# Tuning a minibinder against a deaminase-like protein

The surface this binder covers combines a helix, a short strand and neighbouring loops, with nonpolar side chains set among polar and charged ones. It belongs to a cytidine/deoxycytidylate deaminase-like protein from *Gallaecimonas pentaromativorans*. All structures and binding changes here come from a prediction model and its score, not from experiments.

Target: MPVIVRHLTPNNALQPGYATAQVLAQETVLHFAAVRGTNVGIGPASCCAALAVQPTHQFPALPGQGFGVAFGNSQVAAGGLDQGPVGNHAERCALTAAGNNHLALTNPAVMFVELAPCNGCLNWLEGNGGGVANPYDFGPHGDTLNVWYAFDYPDVNQALQAFHLLPIDQQQAAVALW

Starting binder, 77 residues: MALAFVEANPDGIYTLYAFIIRDPRTGRDRMVQVLYDAEGRYVVGFLMLAETGREILEKIRERHPDRVRIIFKKARQ

Backbone model:
């Protein structure tokens, strides 16, 4: 089972990577809060992803953790479409950034993404799709990636946007309950 | 870190946005550094303590002034 997608809730607390995913979710709160509402193409509807990586000098371990973090964001660039190195998908940006820096993933491999991956992103994660390929092998014979999400995709009730508009401490309090 | 990423990619030209945000959980200031490429595309983001971030920005200004344009901002809270 190369890509496993789970909702980040206490009901799944015994599943691989749950504690790591909670830490990653807290880090995305600060990352998004810092960049939101800027001219950099990140707004309240943008999705953020965080990937746990083995520490390096470039990506040092978080305080109290054995892993560093690579972030990705979905974006709309100023003046048009955001066409980052792998398009505007948070999952893809995080993995591509890690791959470009030759980072090893944790075991188990863990990613937090705010929106559940769409079918196109699931295909890409598993080694399919166009554009720049996934630098990691999560195909049928590859490693397992544990993907944890907070909100359903598509976000028909604008739950992600509402979450992002909360004060930072309220976002942190909500994540702590997941 | 942004400095290490810029040095690992010697042909790249970037805009670096640096944001300061207070972390309510710890009461400490953090810095987010986000790199955009020459086409305005998001490349990568980093999160660190603000003092570490300022040291990194000083080194980038010293070593790579022609390759990295730094834009410093306070994040909305």
């Amino acid at each position: 089972m190369p890509v496993i997608v789970r909702h980040l809730t206490p009901n799944n607390a015994l599943q691989p990577g749950y504690a790591t995913a909670q830490v990653l979710a807290q880090e995305t709160v600060l990352h998004f809060a810092a960049v939101r509402g800027t001219n950099v193409g990140i707004g309240p509807a943008s999705c953020c992803a965080a990937l746990a990586v083995q520490p390096t000098h470039q990506f040092p371990a978080l305080p109290g953790q054995g892993f560093g973090v690579a972030f990705g964001n979905s974006q709309v660039a100023a003046g048009g479409l955001d066409q980052g190195p792998v398009g505007n998908h948070a999952e893809r940006c995080a993995l591509t950034a890690a791959g470009n820096n030759h980072l090893a993933l944790t075991n188990p491999a863990v990613m937090f993404v705010e929106l559940a991956p769409c079918n196109g992103c699931l295909n890409w994660l598993e080694g399919n799709g166009g554009g720049v390929a996934n630098p990691y092998d999560f195909g049928p014979h590859g490693d397992t990636l544990n993907v944890w999400y907070a909100f359903d995709y598509p976000d028909v009730n604008q739950a992600l946007q509402a979450f992002h508009l909360l004060p930072i401490d309220q976002q942190q309090a909500a994540v702590a309950l997941w | 870190m942004a400095l290490a990423f810029v040095e690992a990619n010697p042909d790249g030209i970037y805009t670096l946005y640096a944001f300061i945000i207070r972390d309510p959980r710890t009461g400490r200031d953090r810095m987010v550094q986000v790199l955009y490429d020459a086409e305005g595309r998001y490349v990568v983001g980093f999160l660190m303590l603000a003092e570490t971030g300022r040291e990194i920005l000083e080194k980038i200004r010293e070593r790579h002034p022609d390759r990295v344009r730094i834009i410093f901002k306070k994040a909305r809270q």

The binder lays its three-stranded sheet against the target helix bearing L30, H31 and A34, while its N-terminal end reaches target Q58 and N101. Each mutant is made from the running best and compared with it.

## 1. Y17R and D23E

This mutant is predicted to bind far more weakly and finds no reliable pose. In the binder's first strand, Y17 rests on target V40, while D23 lies against target L30 and hydrogen-bonds to Q172. Arginine brings charge to a nonpolar contact, and glutamate may overreach the hydrogen bond; either could be responsible.

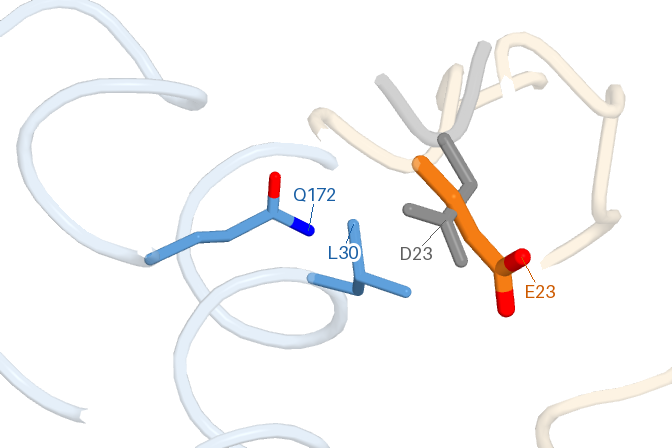
D23E overlaid on the earlier pose near target L30 and Q172, with the old side chain gray, the new one orange and target residues blue. Dashes in these pictures mark polar contacts in a single prediction; some don't hold up in repeat predictions, and the text doesn't count them.

## 2. R22Y and L47T

The pair is superior by the score and becomes the running best. Binder R22, in the first strand, has no consistent target contact, and the tyrosine only grazes target L30. In the third strand, L47 sits against target E27, L30 and F71, whereas threonine just brushes E27 and F71. Binder R41 also loses target G84. These thinner contacts do not explain the gain, and neither swap can be credited alone.

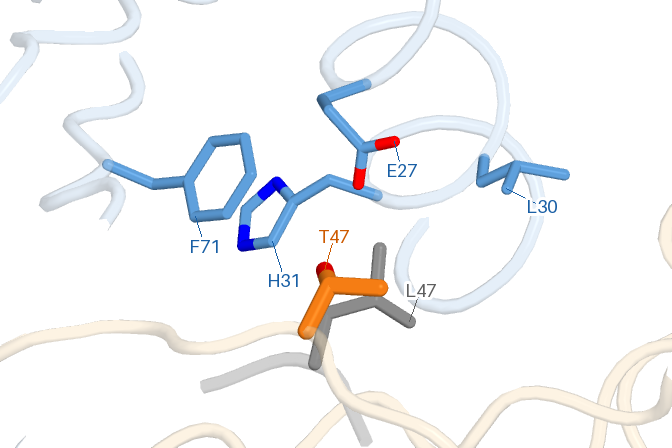
L47T with target E27, L30, H31 and F71.

## 3. V34A and Y42K

These swaps are far inferior by the score, leaving no dependable pose. Binder V34, in the second strand, only skims target V35. Y42, in a loop, hydrogen-bonds to the backbone of target F71 and leans on C93. Lysine cannot supply that flat ring, which makes it the likelier culprit, though alanine could also weaken the sheet.

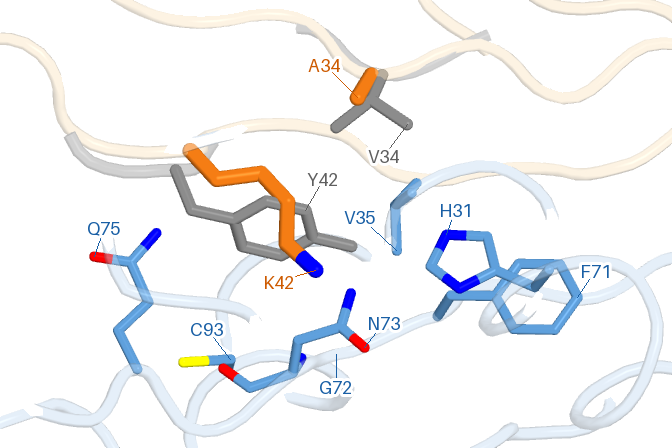
Y42K and V34A overlaid on the earlier pose, with target H31, V35, F71, G72, N73, Q75 and C93.

## 4. G45F

Predicted binding is much weaker with this single swap, and the model cannot place the binder with confidence. Binder G45, in the third strand, lightly touches target V69. Glycine lets a strand approach very closely, so I suspect there is simply no room for a phenyl ring.

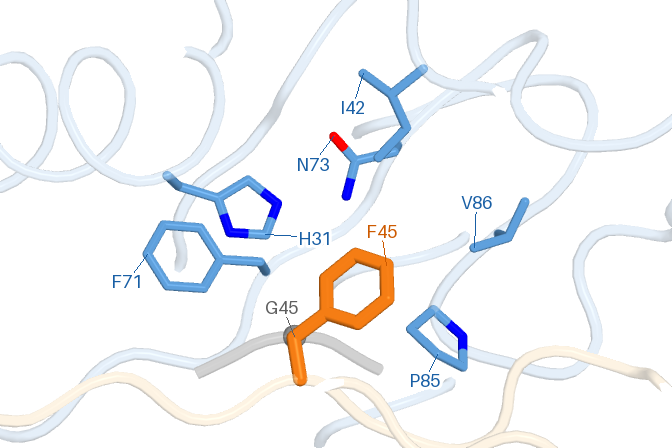
G45F among target H31, I42, F71, N73, P85 and V86.

## 5. D23N and T47F

The mutant is markedly inferior by the score and has no convincing pose. Asparagine keeps the size of binder D23 but removes the charge from its hydrogen bond with target Q172. Phenylalanine puts a rigid ring where binder T47 brushes target E27 and F71. A weaker hydrogen bond and crowding are both plausible.

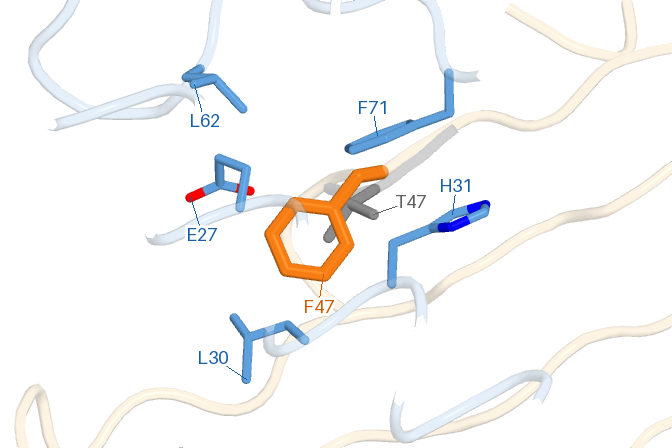
T47F overlaid on the earlier pose beside target E27, L30, H31, L62 and F71.

## 6. G40T and L49V

This combination is predicted to bind far more weakly, with its placement uncertain. Binder G40 makes no lasting target contact, and L49, in the third strand, merely grazes target P63, so the contacts explain little. The loop at G40 may need a backbone conformation that β-branched threonine adopts poorly.

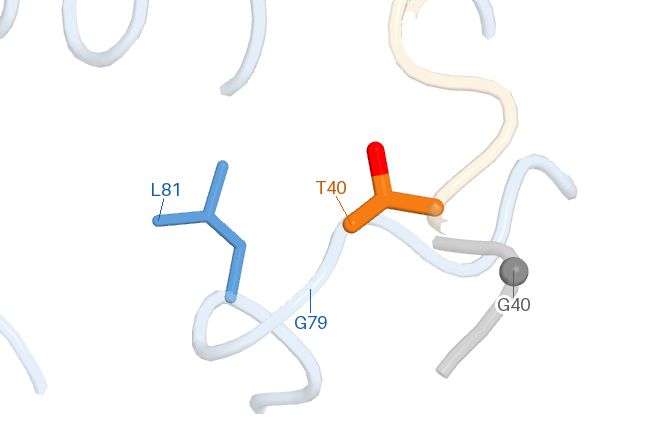
G40T near target G79 and L81.

## 7. M1F and Y42L

Here the mutant is inferior by the score, though it still docks. Binder M1 rests on target P60; phenylalanine instead meets target F59 and N101 and makes a backbone hydrogen bond with Q58. Leucine at binder position 42 loses both the tyrosine's hydrogen bond to target F71 and its contact with C93. That loss probably outweighs the new N-terminal contacts.

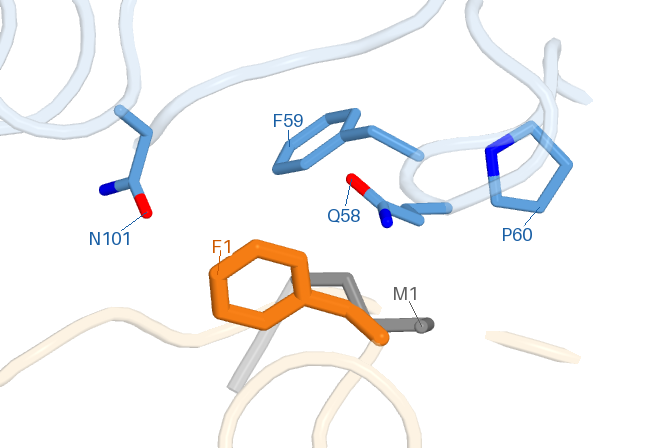
M1F with target Q58, F59, P60 and N101.

## 8. Y17L and Q77V

The model predicts much weaker binding for this pair. Binder Y17, which in the running best lies against target N39, gives way to a leucine on target T38. At the C-terminus, Q77 contacts target I168, and the shorter valine does not. Binder R25 also loses its backbone hydrogen bond to target Q172. Both swaps shorten a side chain, so lost reach may matter at either site.

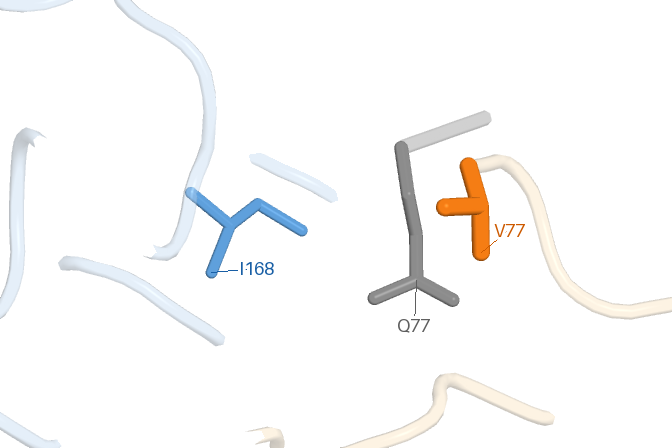
Q77V beside target I168.

## 9. M1D and F5M

This mutant is predicted to bind more tightly, and both swaps carry forward. Binder D1 gives up methionine's contact with target P60 and forms a backbone hydrogen bond with Q58, an interaction that needs no particular side chain. In the first helix, M5 meets target N101 just as F5 does. Farther away, binder T47 gains a hydrogen bond to target H31, suggesting that the sheet settles a little differently.

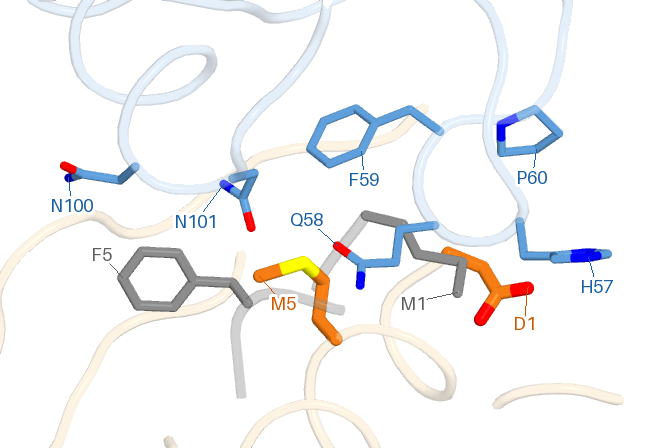
M1D and F5M with target H57, Q58, F59, P60, N100 and N101.

## 10. Y36H and V43Y

The result is far inferior by the score, without a trustworthy pose. Binder Y36, in the second strand, covers target V40 and hydrogen-bonds to its backbone; histidine is probably too short to do both. V43, in the third strand, skims target A97, and tyrosine may be too bulky there. Their effects cannot be separated.

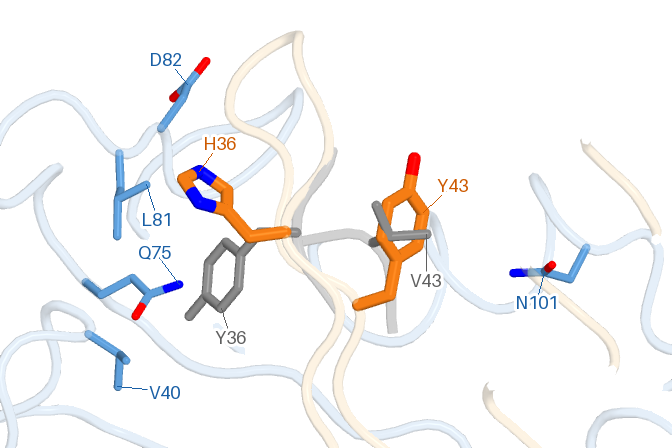
Y36H and V43Y overlaid on the earlier pose, with target V40, Q75, L81, D82 and N101.

## 11. M5F

Restoring phenylalanine alone is predicted to weaken binding sharply. Either residue contacts target N101, but with F5 the distant binder Y42 loses target C93. So methionine matters, at least alongside binder D1. Perhaps its flexible chain lets the helix sit against the target without displacing the sheet.

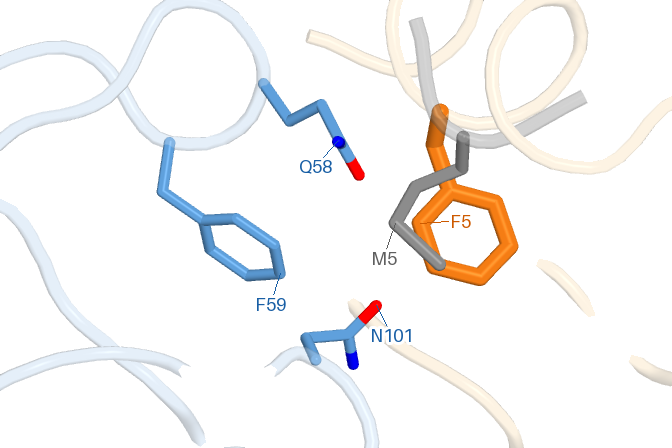
M5F near target Q58, F59 and N101.

## 12. I21E and T47W

This mutant is predicted to bind much more weakly, and no firm pose emerges. Binder I21, in the first strand, nestles among target L30, A33, A34 and I168, a nonpolar patch poorly suited to a carboxylate. Tryptophan removes the hydroxyl through which binder T47 can bond to target H31 and adds considerable bulk. Either could disrupt docking.

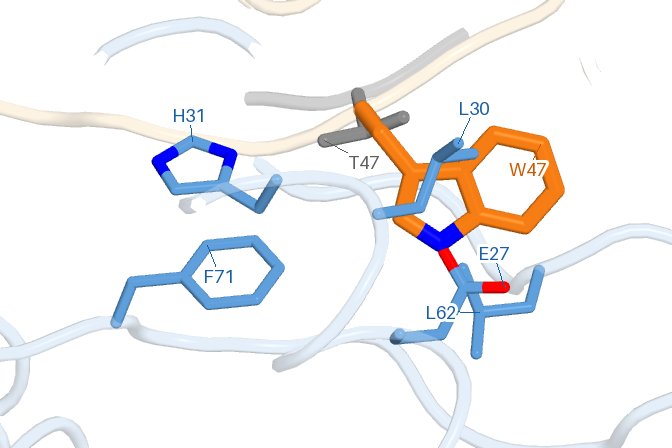
T47W overlaid on the earlier pose beside target E27, L30, H31, L62 and F71.

## 13. D23N and Y36K

By the score this pair is greatly inferior, and its pose is unresolved. Asparagine again neutralizes the binder's partner for target Q172, while lysine removes the binder ring and hydroxyl that engage target V40. Every mutant altering D23 or Y36 so far fares badly, but each carries a second swap, so the case for either residue is circumstantial.

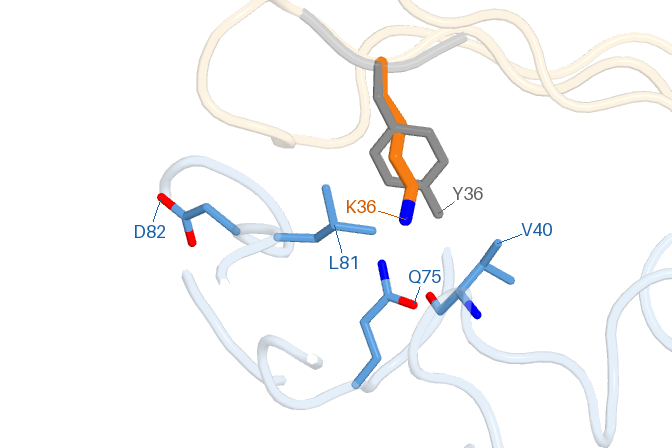
Y36K overlaid on the earlier pose near target V40, Q75, L81 and D82.

## 14. A8E

This swap is predicted to bind more tightly and gives the new running best. Binder A8, in the first helix, scarcely reaches target Q58. Glutamate lies against target H102 and hydrogen-bonds to it, a natural pairing of carboxylate and imidazole.

The pose shifts too. Binder L3 picks up target Q58, M5 gains N100, and V44 gains A97. In exchange, binder D1 and A4 let go of target Q58, and I21 leaves L30. The gain may reflect this reseating as well as the new hydrogen bond.

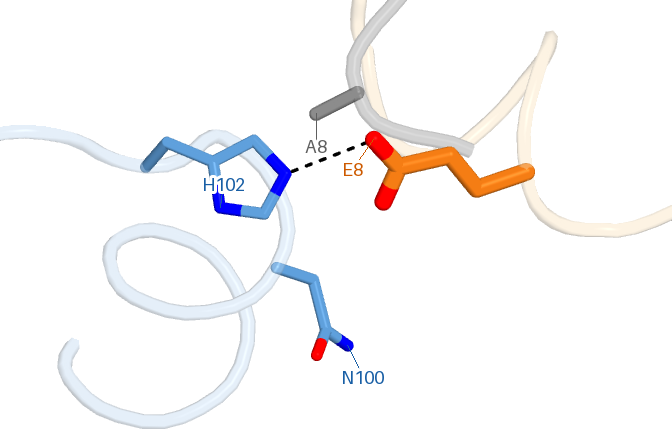
A8E with target N100 and H102, the old binder overlaid on the new pose.

## 15. F46V and R76K

The mutant is far inferior by the score. Binder F46, in the third strand, presses on target Q58 and F59, whereas valine only grazes Q58 and P60. Near the C-terminus, binder R76 brushes target A33 and R36, and lysine brushes I168 instead.

The binder moves: D1 and A4 regain target Q58 and Y17 meets T38, but L3 loses Q58, M5 loses N100, and E8 loses its bond to H102. Removing the ring seems the likelier cause, although it is not tested alone.

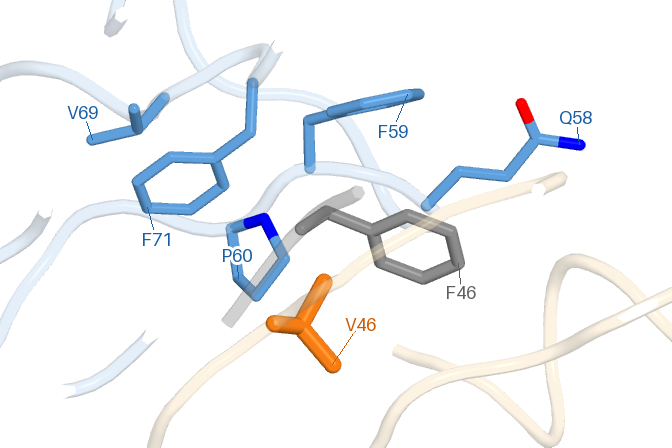
F46V with target Q58, F59, P60, V69 and F71.

## 16. V43H and T52M

Much weaker binding is predicted for these swaps. Binder V43 lightly touches target C93 and A97, and histidine skims A97 and N101. In the second helix, binder T52 grazes target P60, while methionine finds no stable partner.

The pose again shifts, bringing binder D1, A4 and M5 onto target Q58 at the cost of L3 on Q58, M5 on N100 and the bond from E8 to H102. A larger residue at position 43 may push the binder out of place, but T52M could contribute.

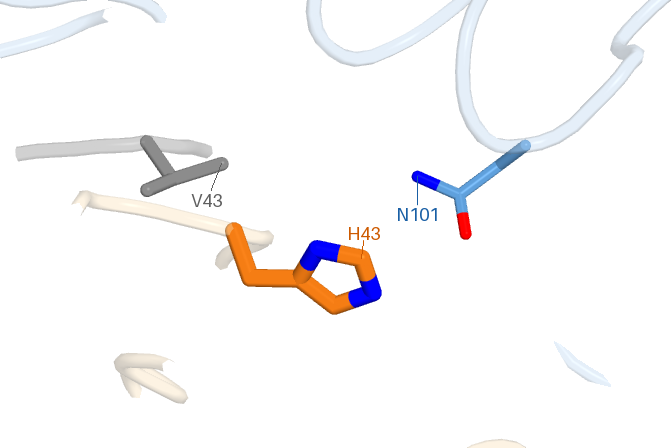
V43H beside target N101.

## The best design

The best overall is mutant 14, carrying M1D, F5M, A8E, R22Y and L47T. It is predicted to bind far more tightly than the starting binder, with a confidently modelled interface.

Final binder: DALAMVEENPDGIYTLYAFIIYDPRTGRDRMVQVLYDAEGRYVVGFTMLAETGREILEKIRERHPDRVRIIFKKARQ

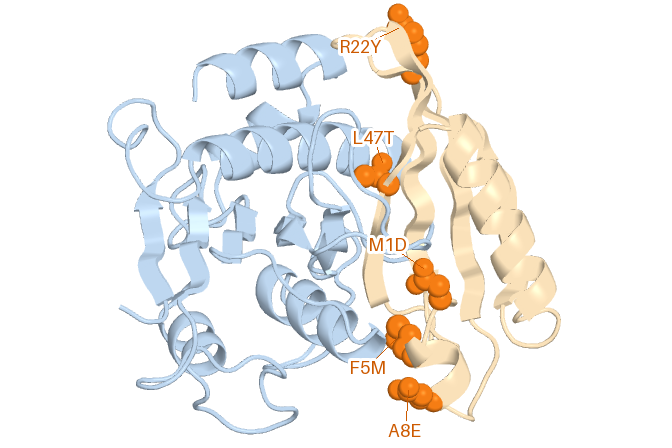
The whole final complex, with the target pale blue, the binder pale orange and side chains that differ from the start as orange spheres.

## What this target wants

The predictions favor nonpolar side chains against the target's A33–V35 patch, supplied by binder F19, I21, V32 and V34. Polar contacts flank it: binder R30 forms a salt bridge with target E27, and D23 hydrogen-bonds to target Q172.

Aromatic rings appear to suit binder positions 36, 42 and 46. Y36 covers target V40, and F46 meets target Q58 and F59. Y42 hydrogen-bonds to target H31 in the final model and fits among I42, G72, N73, Q75 and C93.

The clearest preferences come from single swaps. They favor glycine over phenylalanine at binder position 45, whose backbone pairs with target F71; methionine over phenylalanine at 5, against target N100 and N101; and glutamate over alanine at 8, reaching target H102.

With less certainty, because those swaps come in pairs, the predictions favor keeping binder positions 43 and 47 small and retaining D23 and G40. They also argue against putting charge at 21 or replacing the rings at 17, 36, 42 and 46.